The site on the target, a copper-binding protein, posed a mixed chemical problem: aromatic and aliphatic side chains lay among acidic and basic ones, so a binder had to cover nonpolar surface while accommodating both signs of charge. The binder was a nanobody, numbered here sequentially along its chain rather than by an antibody scheme. All structures and effects on binding were computed predictions, not measurements.

Target sequence: MKLRYSFCVSLLVCLLASQWVAADDITRRATRLEPLELNAADGFSIKRYELEAGVYYRWRIQSDGLEEYKLLAPDFFRESWIDQVVVEGLEVKPMGLHAVEFDRSGQMDVWFVTIRPGTYPFYIEGLERQGFSGEFVVK

Starting nanobody: QVQLQESGGGLVQPGGSLRLSCAASGDISNVILRGWYRQSPGKQRELVATIVGEDTIYHVYSVKGRFTISRENAKNAWYLQMNSLKPEDTGVYYCHALDYDNEQSWGQGTQVTVSS

A model of the two together, with the target as the first chain:
């Protein structure tokens, strides 16, 4: 009985570890933020990111596809440099960012450098009171 | 790693000008930020100006219109032209770089003193 539990636990851990490695893009050494999940029932999975100014980050945002989500962070986007937005391996190199919008399930990666310290809201337009309000704290 | 060396600091009267230079060497192929910070006595180090990516420029508002950051790609150098200097601009000025590998580099600092 003890040997069977030990074997099963090891196999499960190996499978989970391989999935994590396969899903992560390590071509750049940006600090990977914990992914933001957009969930119609629960709102944002994370409501506060504590960041350092002058650091290169990757922000992964994932939608459940159960609502239309327009994600806004206008003060944050203005006070940071947006390097790229990646959707399905395609890279957009913007001169600035107004919003990212999900009309279906999917994932976007926002790669940015924080420039100015401050506290900056991020939210889903029209759903702020439904758990879709959060903040970046940049020090 | 990127190595940085400042020059151009000194003593100047109010209303005067200085030009700081930052020379970069080492592996500069992946540099994102090329900037200047300063530290006044009793204060934390603060951003002054930075060039991000190709030509996007950020300034702290207290220096906008008086300071101009620029770069010279052929020399791997960037500059801070400081005009209309005020006593509150006094401090140690550091050049700064960040690369796509999240490696920060700092110069050793150059003193700027604005005093009668």
């Amino acid at each position: 009985m003890k040997l069977r539990y030990s074997f099963c636990v090891s196999l499960l851990v190996c499978l989970l570890a391989s999935q994590w490695v396969a899903a992560d893009d390590i071509t750049r050494r940006a600090t990977r933020l914990e992914p933001l999940e957009l969930n119609a029932a629960d709102g944002f999975s994370i409501k506060r990111y504590e960041l350092e100014a002058g650091v290169y980050y990757r922000w992964r945002i994932q939608s459940d596809g159960l609502e239309e989500y327009k994600l806004l962070a206008p003060d944050f986007f203005r006070e940071s440099w947006i390097d790229q937005v990646v959707v399905e391996g395609l890279e957009v190199k913007p001169m600035g960012l107004h919003a990212v919008e999900f009309d279906r399930s999917g994932q976007m990666d926002v790669w940015f450098v924080t420039i100015r310290p401050g506290t900056y809201p991020f939210y889903i337009e029209g759903l702020e009171r439904q758990g879709f309000s959060g903040e970046f704290v940049v020090k | 790693q990127v190595q940085l060396q400042e020059s151009g600091g000194g003593l100047v009267q109010p209303g005067g000008s200085l030009r700081l230079s930052c020379a970069a060497s080492g592996d500069i192929s992946n540099v994102i930020l090329r900037g200047w910070y300063r530290q006044s006595p009793g204060k934390q180090r603060e951003l002054v100006a930075t060039i991000v990516g190709e030509d996007t420029i950020y300034h702290v508002y207290s220096v906008k219109g008086r300071f101009t950051i620029s770069r010279e790609n052929a020399k791997n150098a960037w500059y801070l032209q400081m005009n209309s200097l005020k006593p509150e601009d006094t401090g140690v000025y550091y050049c700064h770089a960040l690369d796509y590998d999240n490696e920060q580099s700092w110069g050793q600092g150059t003193q700027v003193t604005v005093s009668s």

In the starting model, the binder's CDR1 and CDR2 loops gathered around target Trp81, while CDR3 lay against target Tyr56 and the stretch from Arg28 to Thr31. Each trial made substitutions in the running best, which was replaced only by a variant predicted to improve on it.

Trial 1 combined Asn30→Ile in CDR1, where asparagine had no stable contact, with Val52→Ala in CDR2, where valine lay against target Trp81. The variant was predicted to gain affinity and became the running best. Ile30 also had no stable partner, Ala52 still met Trp81, and binder Tyr100 gained a hydrogen bond to target Asp83. The smaller side chain may have let the loops settle closer.

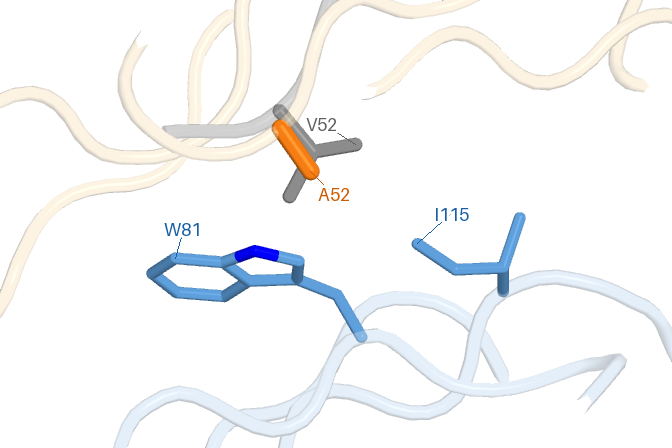
Val52→Ala is shown near target Trp81 and Ile115, with the old side chain gray, the new one orange and target residues blue. Throughout, dashed lines are the polar contacts of just the one model drawn; the text goes by what most predictions agree on, which may be fewer bonds.

Trial 2 paired Ile28→Thr, at a CDR1 position without lasting contacts, with Ala52→Val beside target Trp81. The prediction was a large impairment. Thr28 remained unengaged and Val52 added target Ile115, but binder Tyr58 lost its hold on Trp81. Valine may have crowded this patch, although an effect of Thr28 on loop shape could not be excluded.

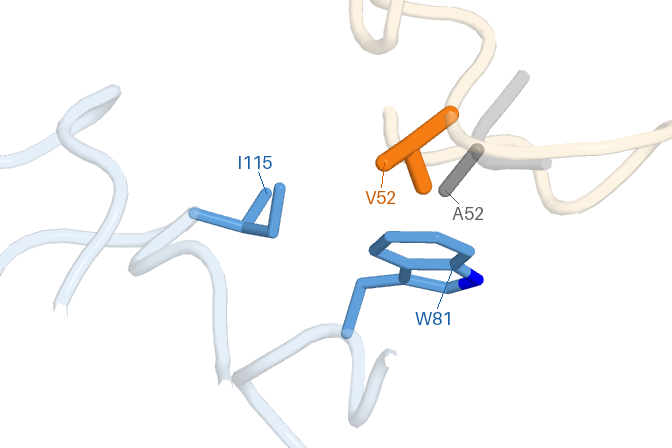
Ala52→Val is shown with target Trp81 and Ile115.

Trial 3 made Ile32→Ala and Ala52→Ser. Both original residues touched target Trp81, and Ile32 also touched target Tyr56. Engineered into the running best, the pair greatly loosened predicted binding, and no reliable complex emerged. Shortening the isoleucine and adding a hydroxyl plausibly weakened the nonpolar cover over these rings.

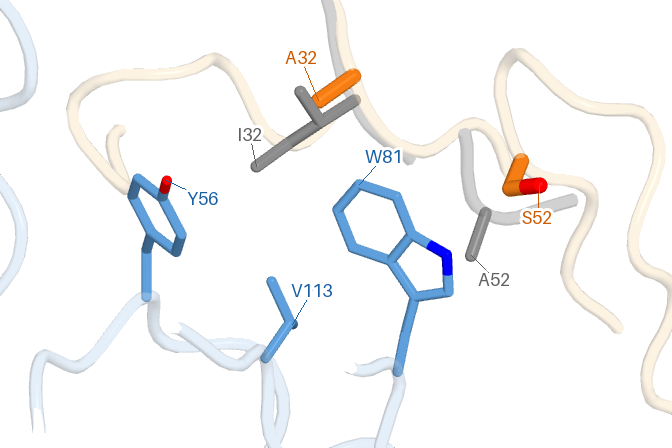
Ile32→Ala and Ala52→Ser are overlaid on the earlier complex with target Tyr56, Trp81 and Val113.

Trial 4 tested Tyr58→Phe and Asn102→Leu. Tyr58 hydrogen-bonded to the target backbone at Ser80 and Trp81, and Asn102, in CDR3, to target Thr31 and the Tyr56 backbone. The variant was predicted to lose much of its affinity, and its placement was uncertain. Both substitutions removed hydrogen-bonding groups, so either could have been responsible.

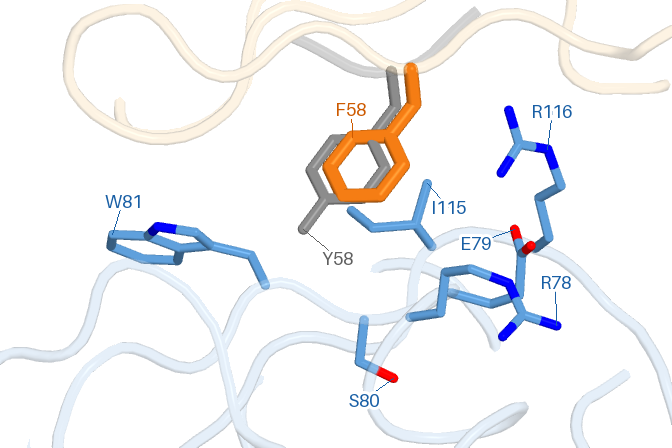
Tyr58→Phe is shown near target Ser80, Trp81, Ile115 and Arg116.

Trial 5 introduced Gly53→Leu, Tyr58→Leu and Tyr100→Ala. Gly53 grazed target Trp81, Tyr58 rested on Trp81, Ile115 and Arg116, and Tyr100 contacted Arg28, Tyr56 and Asp83. A severe impairment was predicted, with no dependable binding geometry. Removing the aromatic rings probably cost packing, and leucine may have strained the turn at Gly53.

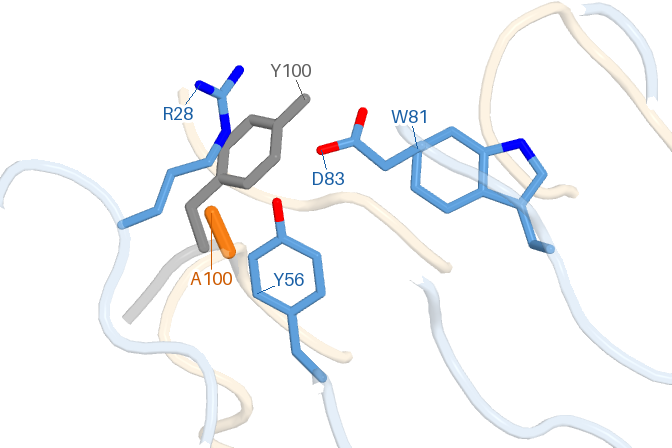
Tyr100→Ala is overlaid on the earlier complex with target Arg28, Tyr56, Trp81 and Asp83.

Trial 6 made Thr56→Ser, Tyr100→Trp and Asn102→His. The threonine touched target Trp81, while the other two flanked target Tyr56 and hydrogen-bonded to Asp83 and Thr31, respectively. Together the substitutions sharply loosened modelled binding, leaving no trustworthy interface. The larger rings may not have reproduced CDR3's hydrogen-bond geometry.

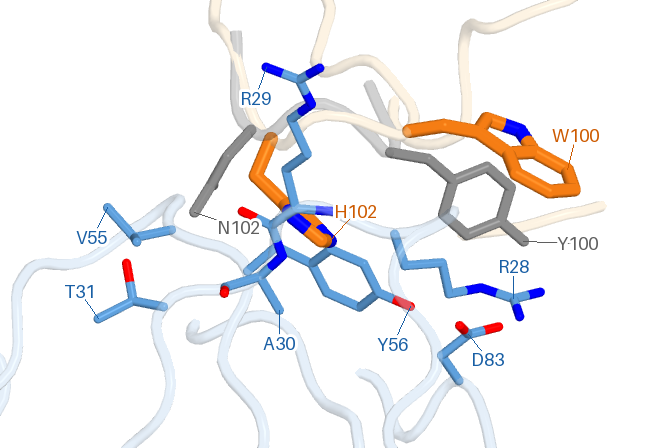
Asn102→His and Tyr100→Trp are overlaid on the earlier complex with target Arg28, Thr31, Tyr56 and Asp83.

Trial 7 combined Thr56→Met, Leu98→His and Tyr100→Arg, replacing residues that touched target Trp81, Val113, and Tyr56 and Asp83, respectively. The variant gained predicted affinity and was carried forward. Met56 spread across target Glu79, Ser80 and Trp81, and His98 hydrogen-bonded to the target's Gly54 backbone. Arg100 still lay against Tyr56 and formed a salt bridge with Asp83. These gains apparently outweighed the arginine's proximity to target Lys93 and the loss of binder Tyr58's hydrogen bonds, although no substitution could be credited alone.

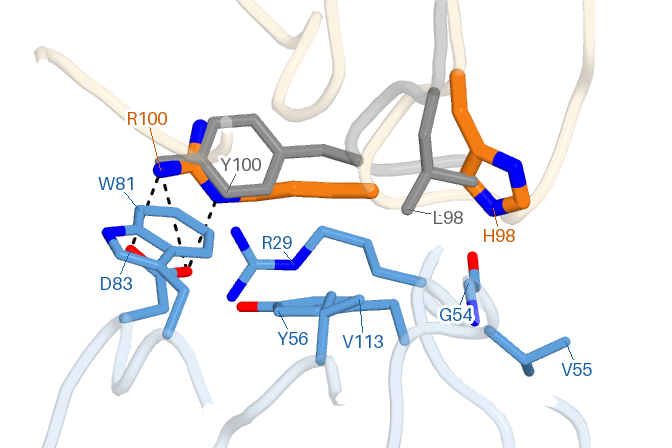
Tyr100→Arg and Leu98→His are shown with target Gly54, Tyr56, Asp83 and Val113.

Trial 8 paired Ile30→Asn, where isoleucine had no stable partner, with Asp101→Tyr, where aspartate touched target Arg29 and shared a backbone hydrogen bond with it. The computed result was an improvement, giving a new running best. Tyr101 lay against target Asp24, Arg28 and Arg29 and hydrogen-bonded to Asp24 and Arg29, while Asn30 also bonded to Arg29. Tyrosine plausibly suited this charged patch because its ring can rest on arginine while its hydroxyl both donates and accepts hydrogen bonds.

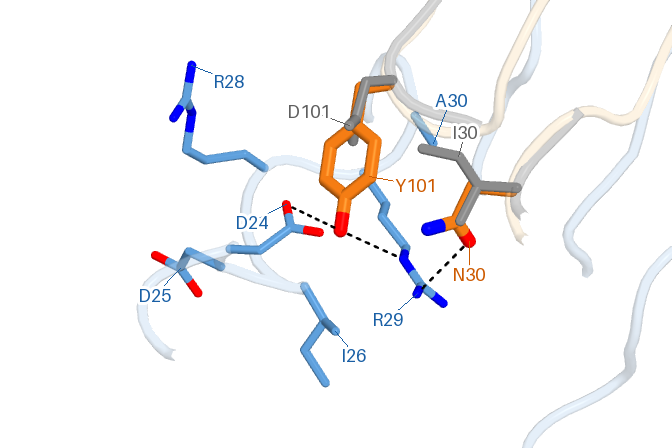
Asp101→Tyr and Ile30→Asn are shown with target Asp24, Arg28 and Arg29.

Trial 9 made Arg100→Tyr and Tyr101→Asp, replacing the partners of target Asp83 and Asp24. Built into the running best, these loosened predicted binding. Tyr100 lay against target Arg28 and Tyr56 but offered no salt bridge, and Asp101 reached only Arg29, which binder Asn30 released. An acid near the target's arginines apparently did not compensate for the lost contacts.

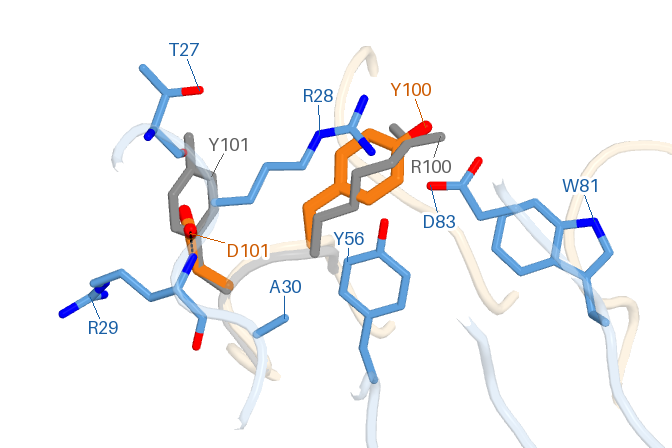
Arg100→Tyr and Tyr101→Asp are shown with target Arg28, Arg29, Tyr56 and Asp83.

Trial 10 combined Met56→Thr, Tyr58→Phe and Tyr101→Asp. The original residues covered target Glu79 to Trp81, Ile115 and Arg116, and Asp24, Arg28 and Arg29, respectively. The variant was predicted to lose affinity. Thr56 kept only Trp81, Phe58 exchanged Arg116 for Glu79, and Asp101 merely brushed Arg28. The interface seemed to have thinned at both ends.

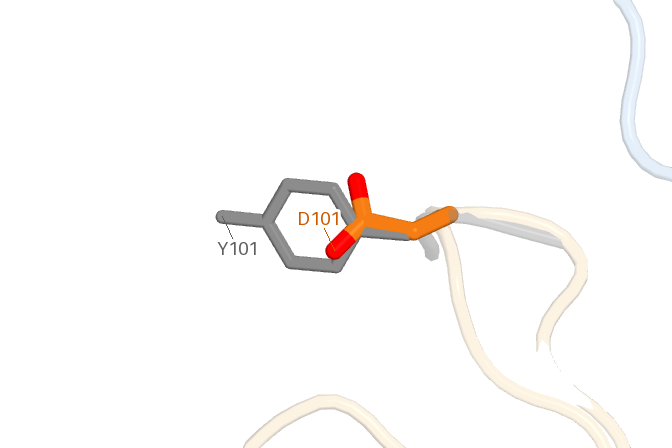
Tyr101→Asp is shown with the previous binder overlaid on the new complex and no target residue near enough to draw.

Trial 11 made Met56→Thr and Tyr101→Asp alone, at the same contacts with target Trp81 and Arg29. The model indicated a probable impairment. Thr56 scarcely reached Trp81, and Asp101 held no stable contact. The decline therefore did not require Phe58, and probably reflected the shorter reach of these side chains.

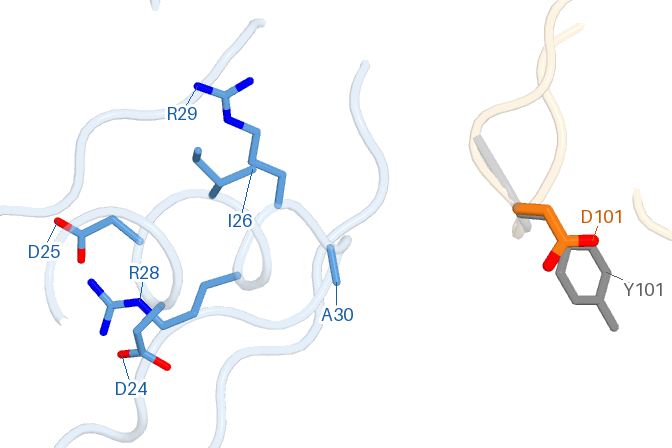
Tyr101→Asp is shown with target Asp24, Arg28 and Arg29.

Trial 12 paired Ile32→Val, between target Tyr56 and Trp81, with Arg100→Tyr, at the salt bridge to target Asp83. In the running best, these changes greatly loosened predicted binding. Val32 retained Trp81 but no longer reached Tyr56, and Tyr100 touched Tyr56 and Asp83 without an ionic bond. Since better-placed designs had tolerated Tyr100, the shorter residue at position 32 may have added substantially to the loss.

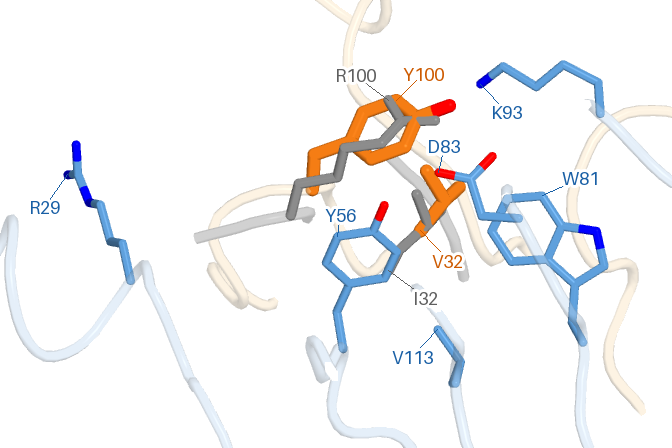
Arg100→Tyr and Ile32→Val are shown with target Tyr56, Trp81 and Asp83.

Trial 13 tested Ala52→Arg, against target Trp81, and Asn102→Gly, at the hydrogen bonds to target Thr31 and Tyr56. The variant's predicted affinity fell steeply, and it could not be placed reliably. Arginine was probably too large for the space, while glycine left no side chain for hydrogen bonding.

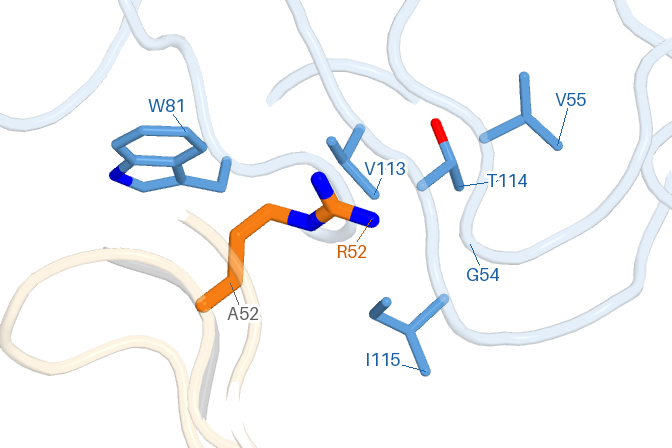
Ala52→Arg is overlaid on the earlier complex with target Trp81, Val113 and Ile115.

Trial 14 introduced Met56→Tyr, Tyr101→Trp and Asn102→Tyr, at contacts with target Trp81, Arg29 and Thr31, respectively. The prediction was a major impairment, with no well-defined complex. Bulky neighbors in CDR3 may have disrupted its polar contacts, but the cause remained unresolved.

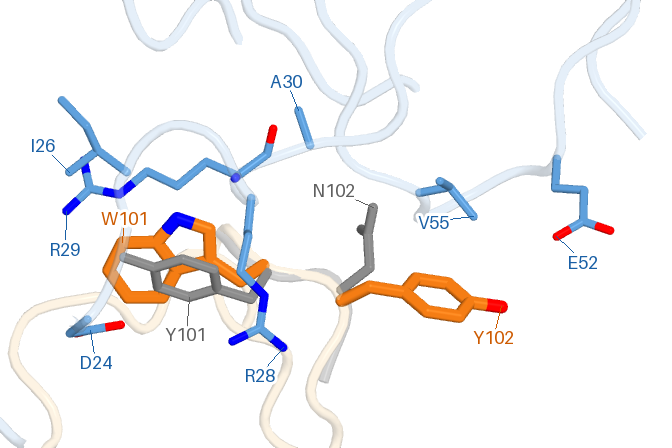
Tyr101→Trp and Asn102→Tyr are overlaid on the earlier complex with target Asp24, Arg28, Arg29 and Val55.

Trial 15 made Ala52→Thr, beside target Trp81, with Tyr101→Phe and Asn102→Asp, whose original residues hydrogen-bonded to target Asp24, Arg29 and Thr31. The combination greatly loosened modelled binding, and the nanobody docked differently. Thr52 touched target Trp81 and Val113, Phe101 had no stable partner, and Asp102 moved to a salt bridge with target Arg32. Losing the hydroxyl and amide donors may have released CDR3 from its original position.

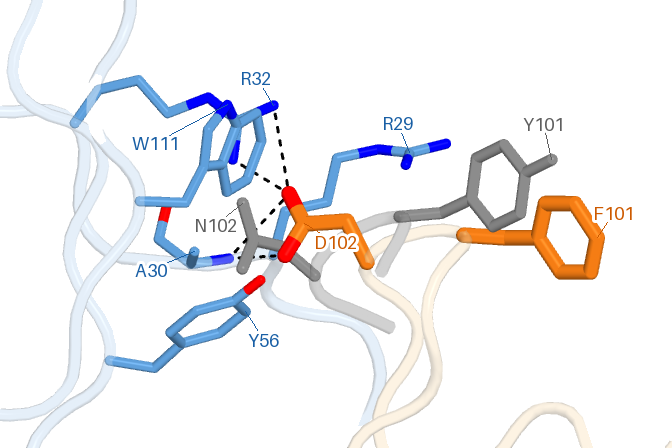
Asn102→Asp and Tyr101→Phe are shown near target Arg29, Ala30, Arg32 and Trp111, with the previous binder overlaid on the new complex.

Trial 16 combined Ile32→Phe, Gly53→Tyr and Arg100→Tyr. The first two original residues bordered target Trp81, and the arginine paired with target Asp83. The variant was predicted to lose affinity heavily, and no credible arrangement was found. Added rings probably overfilled the space around Trp81, compounding the removal of the salt bridge.

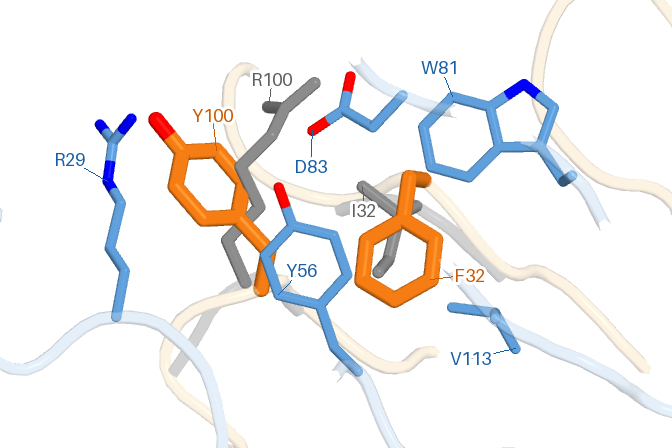
Arg100→Tyr and Ile32→Phe are overlaid on the earlier complex with target Tyr56, Trp81 and Asp83.

The best design overall was that of trial 8. It had a confidently modelled interface and was predicted to bind far better than the start. It carried Val52→Ala, Thr56→Met, Leu98→His, Tyr100→Arg and Asp101→Tyr, with position 30 restored to asparagine.

Final sequence: QVQLQESGGGLVQPGGSLRLSCAASGDISNVILRGWYRQSPGKQRELVATIAGEDMIYHVYSVKGRFTISRENAKNAWYLQMNSLKPEDTGVYYCHAHDRYNEQSWGQGTQVTVSS

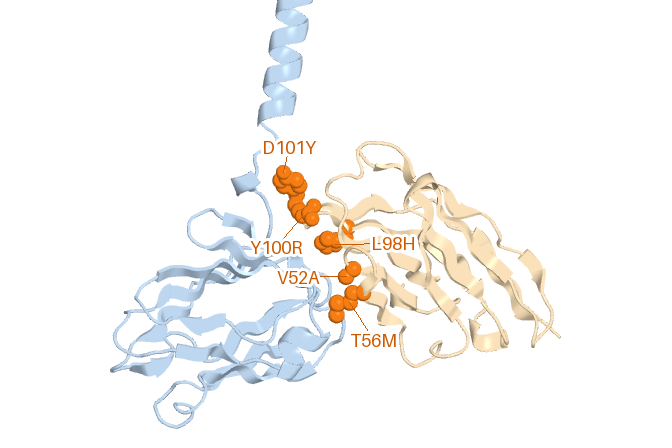
The whole final complex is shown with the target pale blue, the binder pale orange and side chains that differ from the start as orange spheres.

The predictions favored a closely fitted nonpolar center with specific polar contacts around it, although every trial changed several residues, so individual preferences remained inferences. Around target Trp81, they favored isoleucine at binder position 32, which also reached target Tyr56, small residues at 52 and 53, and a long, flexible methionine at 56. Binder Leu33 and Tyr58 covered the adjoining surface at target Val113, Ile115 and Arg116.

In CDR3, they favored histidine at 98 for the target's Gly54 backbone, arginine at 100 for target Asp83, and tyrosine at 101 for target Asp24 and Arg29, supported by Asn30 in CDR1. Position 102 appeared to need asparagine's compact, neutral amide, since every variant replacing it fared far worse. The changes to avoid were added bulk at 52 or 53, a shorter or aromatic residue at 32, aspartate at 101, and removal of CDR3's hydrogen-bonding groups.